# Side-chain edits in a minibinder against ribosomal protein bS6

The target is small ribosomal subunit protein bS6 from Treponema pallidum subsp. pallidum.

Target sequence: MRTYELMAVFSAHEDLFLQGSTAVRALLQENDAVIAREDHIGERELAYPLKKQKRGRYLLFIVQCEPGKVRELDHKLRLRHDLLTHLFVRVDS

Starting binder sequence: MPLYTREDAEALAREWWLDPSKMVFRVFPEYGWLAIAAEGGEDDDGRTVYKYLLFDPEGELLVLWYHPTAESEIDDVFAEFVELAASR

Here is the predicted structure of the unmutated complex.
């Protein structure tokens, strides 16, 4: 069990953001990842467009999960149309 | 105290469902870390999407990022992720 920061960048459109963030929370829980904190960063302009979007809505999850589950989570997260990109970073405790 | 080799990088890439024939890797001797970037497809604009992985000396994941970048940016991204992981 390790702590990871998951920075998730969603579509800035309200309906897609709500759909995407709800789905990411469900995926984390279904894969035995415990959400310790969510930080709502807000809407930011992207350095370059992603999935034809110039802006993204950033949500930082602090999660506790097994490193082996990160591989599976990445695979599932990549399939989301409402998620523009994501980044996992291990946090040393 | 051997550092990661190409064979080690190829084994890790396969473990993470990546094609070693389409990867760039770098060893960071100061930390004993291994960085891998492998092609994972194309986005809607025809840009190559890379999966970036950074591993500690025991083979455990430090950073994962799946994002379109230019091949010329790979070493800069590796350096940024090494700094990011080292600051945690």
């Amino acid at each position: 069990m390790r702590t990871y920061e998951l920075m998730a960048v969603f579509s800035a459109h309200e309906d897609l953001f709500l759909q995407g963030s709800t789905a990411v929370r469900a995926l984390l829980q279904e894969n035995d990842a415990v959400i310790a904190r969510e930080d709502h960063i807000g809407e930011r302009e992207l350095a370059y467009p992603l999935k034809k979007q110039k802006r993204g809505r950033y949500l930082l999850f602090i999660v506790q999960c097994e490193p082996g589950k990160v591989r599976e989570l990445d695979h599932k997260l990549r399939l989301r149309h409402d998620l523009l990109t994501h980044l996992f970073v291990r946090v040393d405790s | 105290m051997p550092l990661y080799t190409r064979e080690d990088a190829e084994a890790l890439a396969r473990e993470w469902w990546l094609d070693p024939s389409k990867m760039v890797f770098r060893v960071f001797p100061e930390y004993g870390w291994l960085a891998i970037a492998a092609e994972g497809g194309e986005d809607d604009d025809g840009r190559t999407v890379y999966k970036y992985l950074l591993f500690d000396p025991e083979g455990e994941l430090l950073v994962l990022w799946y994002h379109p970048t230019a091949e010329s940016e790979i070493d800069d991204v590796f350096a940024e992720f090494v700094e990011l992981a080292a600051s945690r």

Every structure and binding verdict here comes from computation rather than experiment.

## D44S

Incorporating D44S is predicted to reduce affinity sharply. In the parent sequence, the best design so far, this binder loop residue rests against target K52. The serine instead touches target D74 and hydrogen-bonds to it, and the binder shifts position. Backbone hydrogen bonds from binder E15 to target R71 and from binder L61 to target Y4 disappear, so the new bond probably fails to repay the wider disturbance. D44 stays.

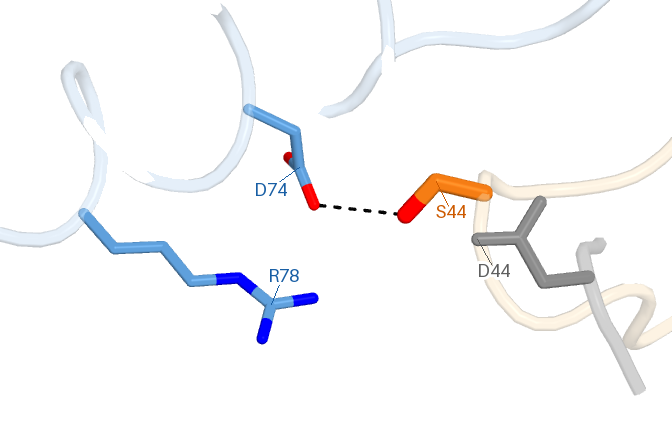
D44S near target D74 and R78, with the old binder laid onto the new pose, the old side chain gray, the new one orange and target residues blue. Here and below, any dashes link polar atoms that lie close in one sampled model; only those that persist from model to model count as bonds in the text.

## L61Q

If L61Q is introduced, the predicted verdict is weaker binding. The binder's loop leucine lies against target V70 while its backbone hydrogen-bonds to target Y4. Glutamine still touches V70, bonds to Y4 and adds a hydrogen bond to the backbone of target P67. An amide must shed water to sit beside a valine, and that cost may outweigh the added bond. The parent sequence keeps leucine.

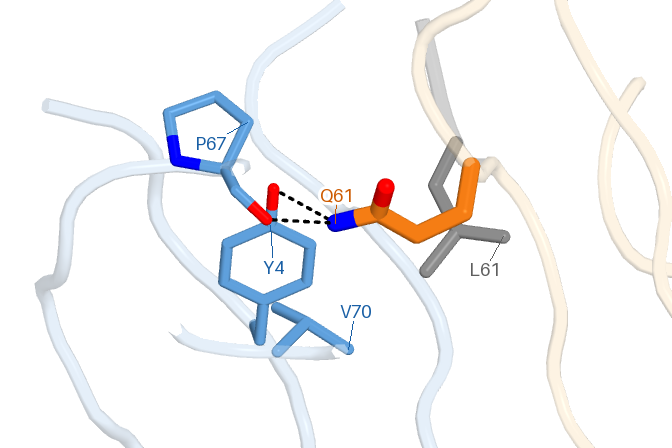
L61Q with target Y4, P67 and V70.

## V63M

For V63M, the computed effect on binding is strongly unfavorable. V63, on the binder's fourth strand, only grazes target L87, F88 and V89. The mutant cannot be placed reliably on the target, so its contacts are unknown. Valine's branched shape suits a strand, and the longer methionine may be hard to accommodate here. The edit is dropped.

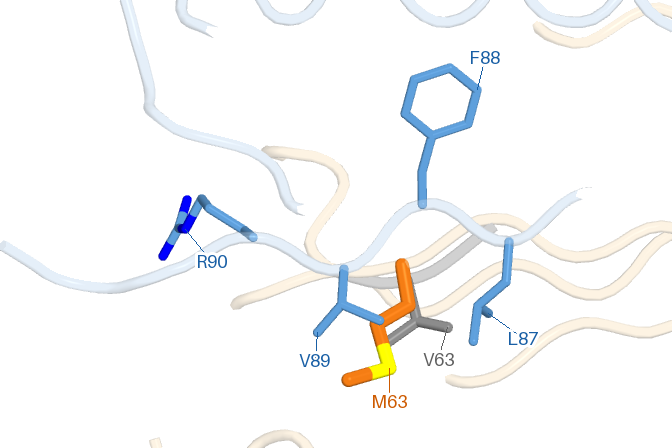
V63M laid onto the parent's pose, with target L87, F88, V89 and R90.

## W65Q

With W65Q in place, predicted binding rises. On the binder's fourth strand, tryptophan and glutamine both lean on target L87, so the contacts do not explain the gain. One possibility is that the slimmer, more flexible glutamine supplies enough packing while its amide tolerates exposure to water. This mutant becomes the parent sequence.

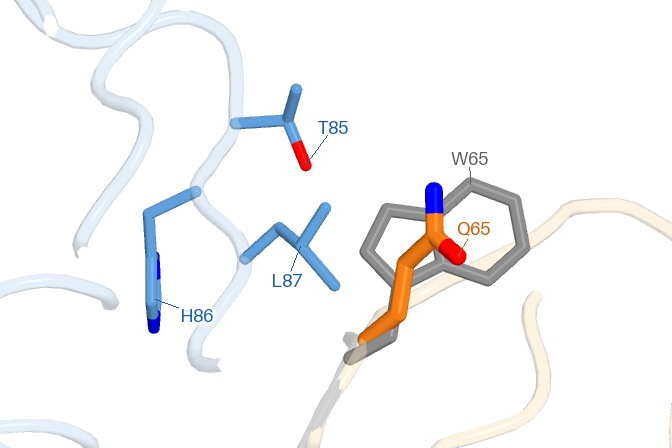
W65Q beside target T85, H86 and L87.

## V63Y

As for V63Y, modelled binding suffers. Tyrosine packs against target V89, which the valine only brushed, but binder L84 loses its own contact with V89. The ring seems to displace an existing interaction. Together with V63M, this suggests that position 63 has little use for a larger side chain, and valine remains.

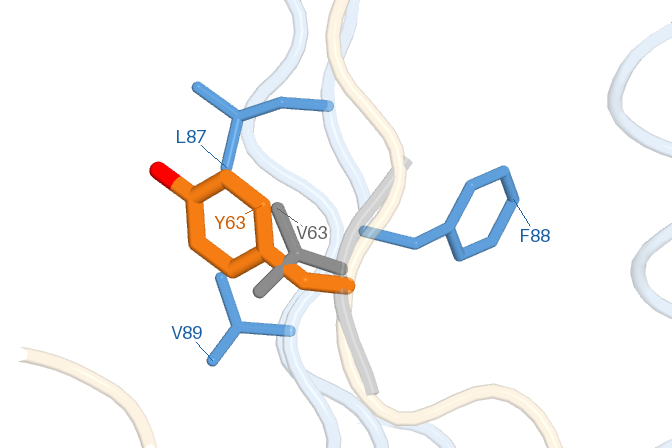
V63Y with target L87, F88 and V89.

## L84P

Incorporating L84P is expected to reduce affinity greatly. L84 extends from the binder's second helix to meet target V89, and the proline mutant yields no dependable model of the complex. Proline lacks the backbone NH that a helix uses for hydrogen bonding, so it may distort the helix as well as remove leucine's nonpolar reach. L84 is retained.

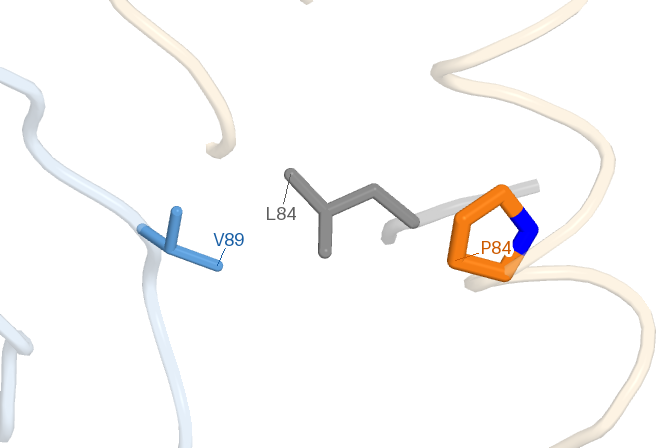
L84P laid onto the parent's pose, near target V89.

## E15D

If E15D is introduced, the prediction is essentially no change. E15, in the binder's first helix, engages target R71 through both a backbone hydrogen bond and a salt bridge. The shorter aspartate keeps only the backbone bond. The salt bridge therefore appears to add little, as is common for charge pairs that compete with water. The parent sequence keeps E15.

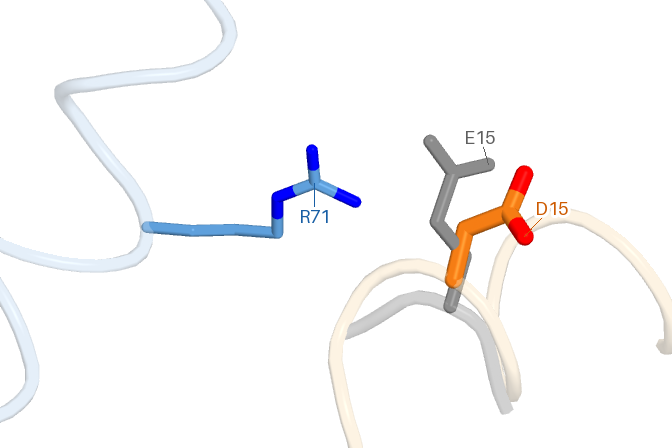
E15D beside target R71.

## Y66K

The modelled effect of Y66K is unfavorable for binding. Y66, on the binder's fourth strand, hydrogen-bonds to target D74 and lies against target D74, R78 and H86. Lysine gives up these contacts and puts a positive charge near R78, where binder K51 now also sits close. Binder D44 loses touch with target K51 and K52 as well. Repulsion and lost contacts probably both contribute, and the edit is set aside.

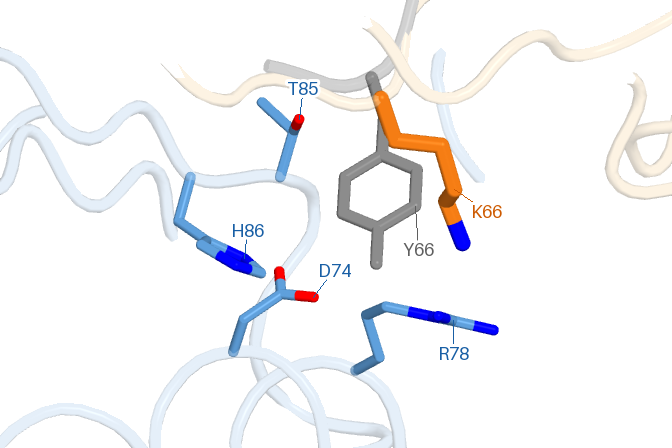
Y66K among target D74, R78, T85 and H86.

## L61Y

With L61Y in place, computed binding falls steeply. Tyrosine keeps leucine's contact with target V70 and spreads onto target Y4 and F88. However, the backbone hydrogen bond to Y4 goes, and binder W16 no longer reaches V70. Extra packing may not help when it unsettles the neighbors. Leucine, which outperforms both an amide and a ring here, stays.

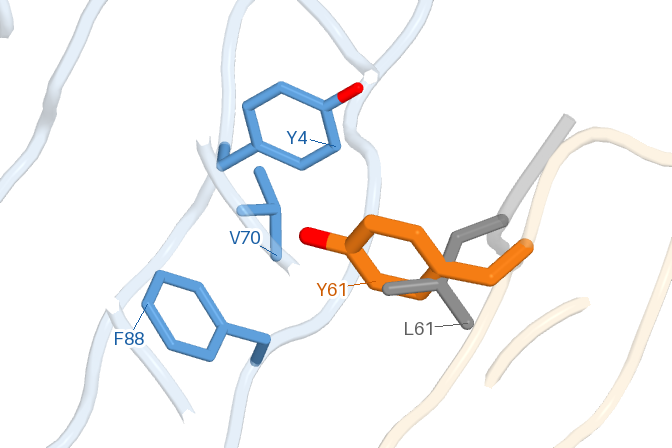
L61Y with target Y4, V70 and F88.

## T69V

In the case of T69V, predicted binding is about the same. Neither threonine nor valine makes lasting contact with the target from this binder loop, which probably explains why trading a hydroxyl for a methyl matters so little. Binder R88 loses its packing against target V91 at no evident cost. The edit is not carried forward.

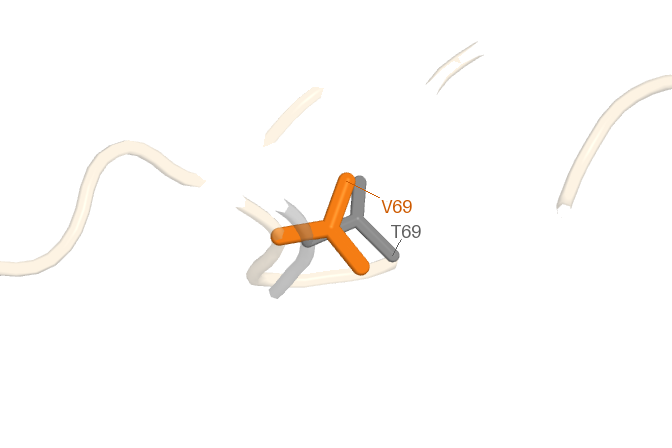
T69V, with no target residue near enough to be drawn.

## L64F

Incorporating L64F is predicted to cut affinity severely. Both residues, on the binder's fourth strand, pack against target D74 and F88 and form a backbone-to-backbone hydrogen bond with F88. The differences lie elsewhere: binder K51 loses its salt bridge to target D74 and sits near the positive target R78, while binder R88 leaves target V89. The larger ring plausibly crowds its surroundings even though its own contacts look intact. L64 is kept.

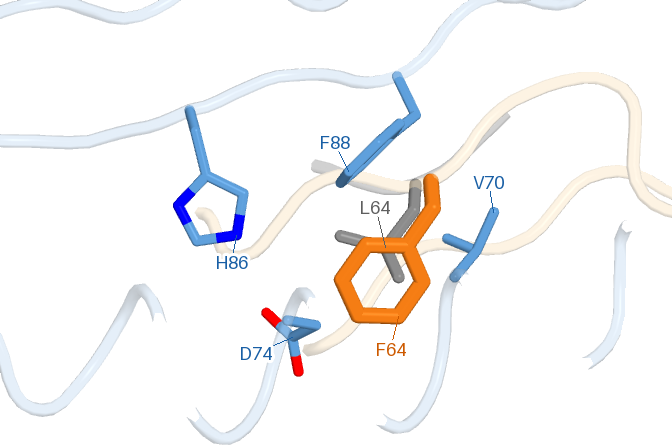
L64F with target V70, D74, H86 and F88.

## E60V

If E60V is introduced, the computed verdict is severe impairment. From a binder loop, E60 forms salt bridges with target R2 and R90. Valine has no charge to offer either arginine, and no trustworthy bound arrangement emerges for the mutant. These charge pairs seem to matter far more than the one lost in E15D, perhaps because they anchor the loop leading into the fourth strand. Glutamate remains.

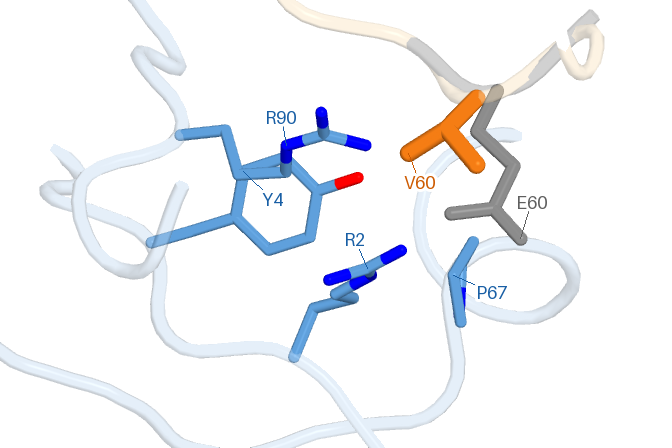
E60V laid onto the parent's pose, with target R2, Y4, P67 and R90.

## G40I

For G40I, the predicted effect on binding is favorable. Glycine and isoleucine alike only skim target R78 from the binder's second strand, and binder D44 loses contact with target K51, so the contacts offer no clear explanation. Isoleucine favors strand geometry much more than the flexible glycine does and may steady the binder's sheet. The parent sequence now carries G40I and W65Q.

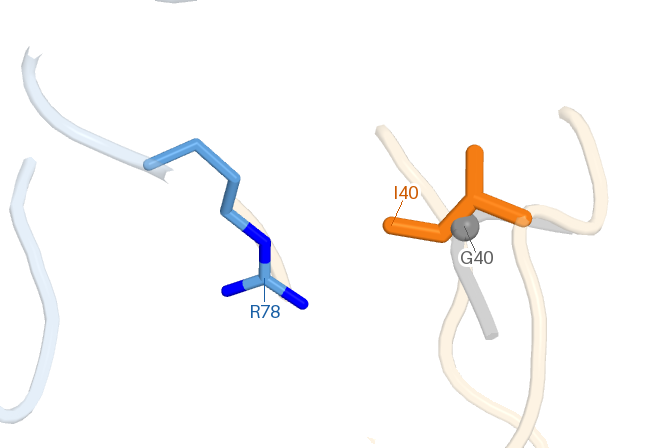
G40I near target R78.

## Y66N

With Y66N in place, modelled binding rises. Asparagine preserves the hydrogen bond to target D74 and the packing against target R78, while giving up tyrosine's packing against target D74 and H86. Binder H67 gains a hydrogen bond to target Y48 and binder E60 settles against target R2, although binder L61 loses its bond to target Y4 and binder K51 nears R78. A compact polar residue may let the strand seat better. Y66N joins the parent sequence.

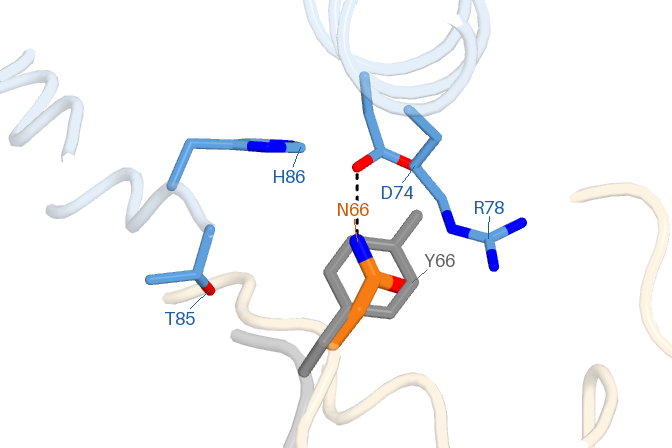
Y66N among target D74, R78, T85 and H86.

## N66I

Turning to N66I, predicted binding suffers badly. Isoleucine still touches target R78, but its side chain cannot hydrogen-bond to target D74. The bond from binder H67 to target Y48 also goes, as does the packing of binder E60 against target R2 and P67. Tyrosine and asparagine both bond to D74, whereas the lysine and isoleucine mutants do not, which suggests that this bond is central to the position. N66 stays.

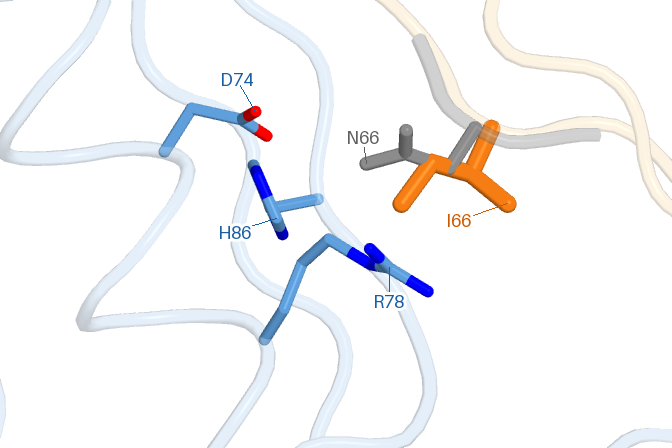
N66I with target D74, R78 and H86.

## K51Q

Incorporating K51Q is not expected to alter affinity appreciably. On the binder's third strand, K51 forms a salt bridge with target D74 but also lies near the like-charged target R78. Glutamine hydrogen-bonds to D74 without carrying a charge, so the lost attraction and the relieved repulsion may roughly cancel. Elsewhere, binder L61 regains contact with target Y4, and binder N66 loses its packing against R78. The parent sequence is unchanged.

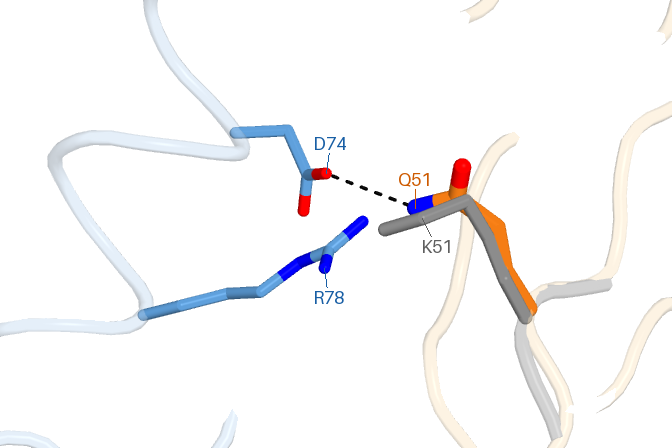
K51Q with target D74 and R78.

## H67I

If H67I is introduced, the modelled verdict is little or no change. H67, on the binder's fourth strand, both packs against target Y48 and hydrogen-bonds to it, whereas isoleucine hardly reaches it. Binder V63 meanwhile gains contact with target V89. Either this compensates or the histidine's contacts are worth little, which cautions against crediting the Y66N gain to the Y48 bond. The edit is not adopted.

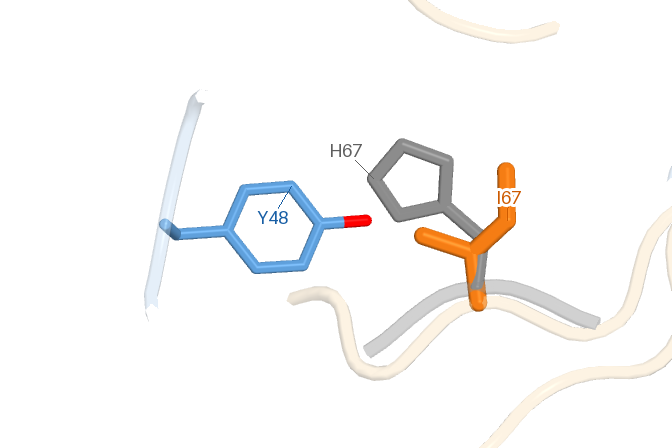
H67I beside target Y48.

## W65Q, G40I and Y66N together

The best design overall carries these three edits. It is predicted to bind far better than the starting sequence, and its interface is modelled with confidence.

Final binder sequence: MPLYTREDAEALAREWWLDPSKMVFRVFPEYGWLAIAAEIGEDDDGRTVYKYLLFDPEGELLVLQNHPTAESEIDDVFAEFVELAASR

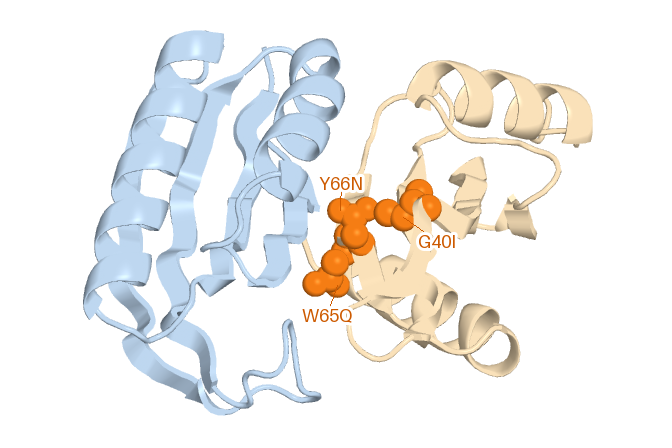
The whole final complex, with the target pale blue, the binder pale orange and the side chains changed by G40I, W65Q and Y66N as orange spheres.

## What bS6 wants from a binder

The predictions favor a binder strand that pairs with the target's own, through backbone hydrogen bonds from binder L62 to target R90 and from binder L64 to target F88. Around it they favor aliphatic side chains of moderate size: binder L61 against target V70, binder L64 against target F88, binder L84 against target V89, and a compact valine at binder position 63.

Polar groups do best when matched to their surroundings. The models favor an acid at binder position 60, facing target R2 and R90, and a small neutral hydrogen-bonding residue at binder position 66, beside the oppositely charged target D74 and R78. They also prefer aspartate to serine at binder position 44 and, for less evident reasons, glutamine to tryptophan at 65 and isoleucine to glycine at 40. Binder positions 15, 51, 67 and 69 each tolerate the one substitution tried.

On the binder, the predictions argue against aromatic rings at 61, 63 and 64, methionine at 63, glutamine at 61, proline in the helix at 84, loss of the charge at 60, and a positive or purely nonpolar side chain at 66. They give little reward for a new contact that comes at the expense of its neighbors.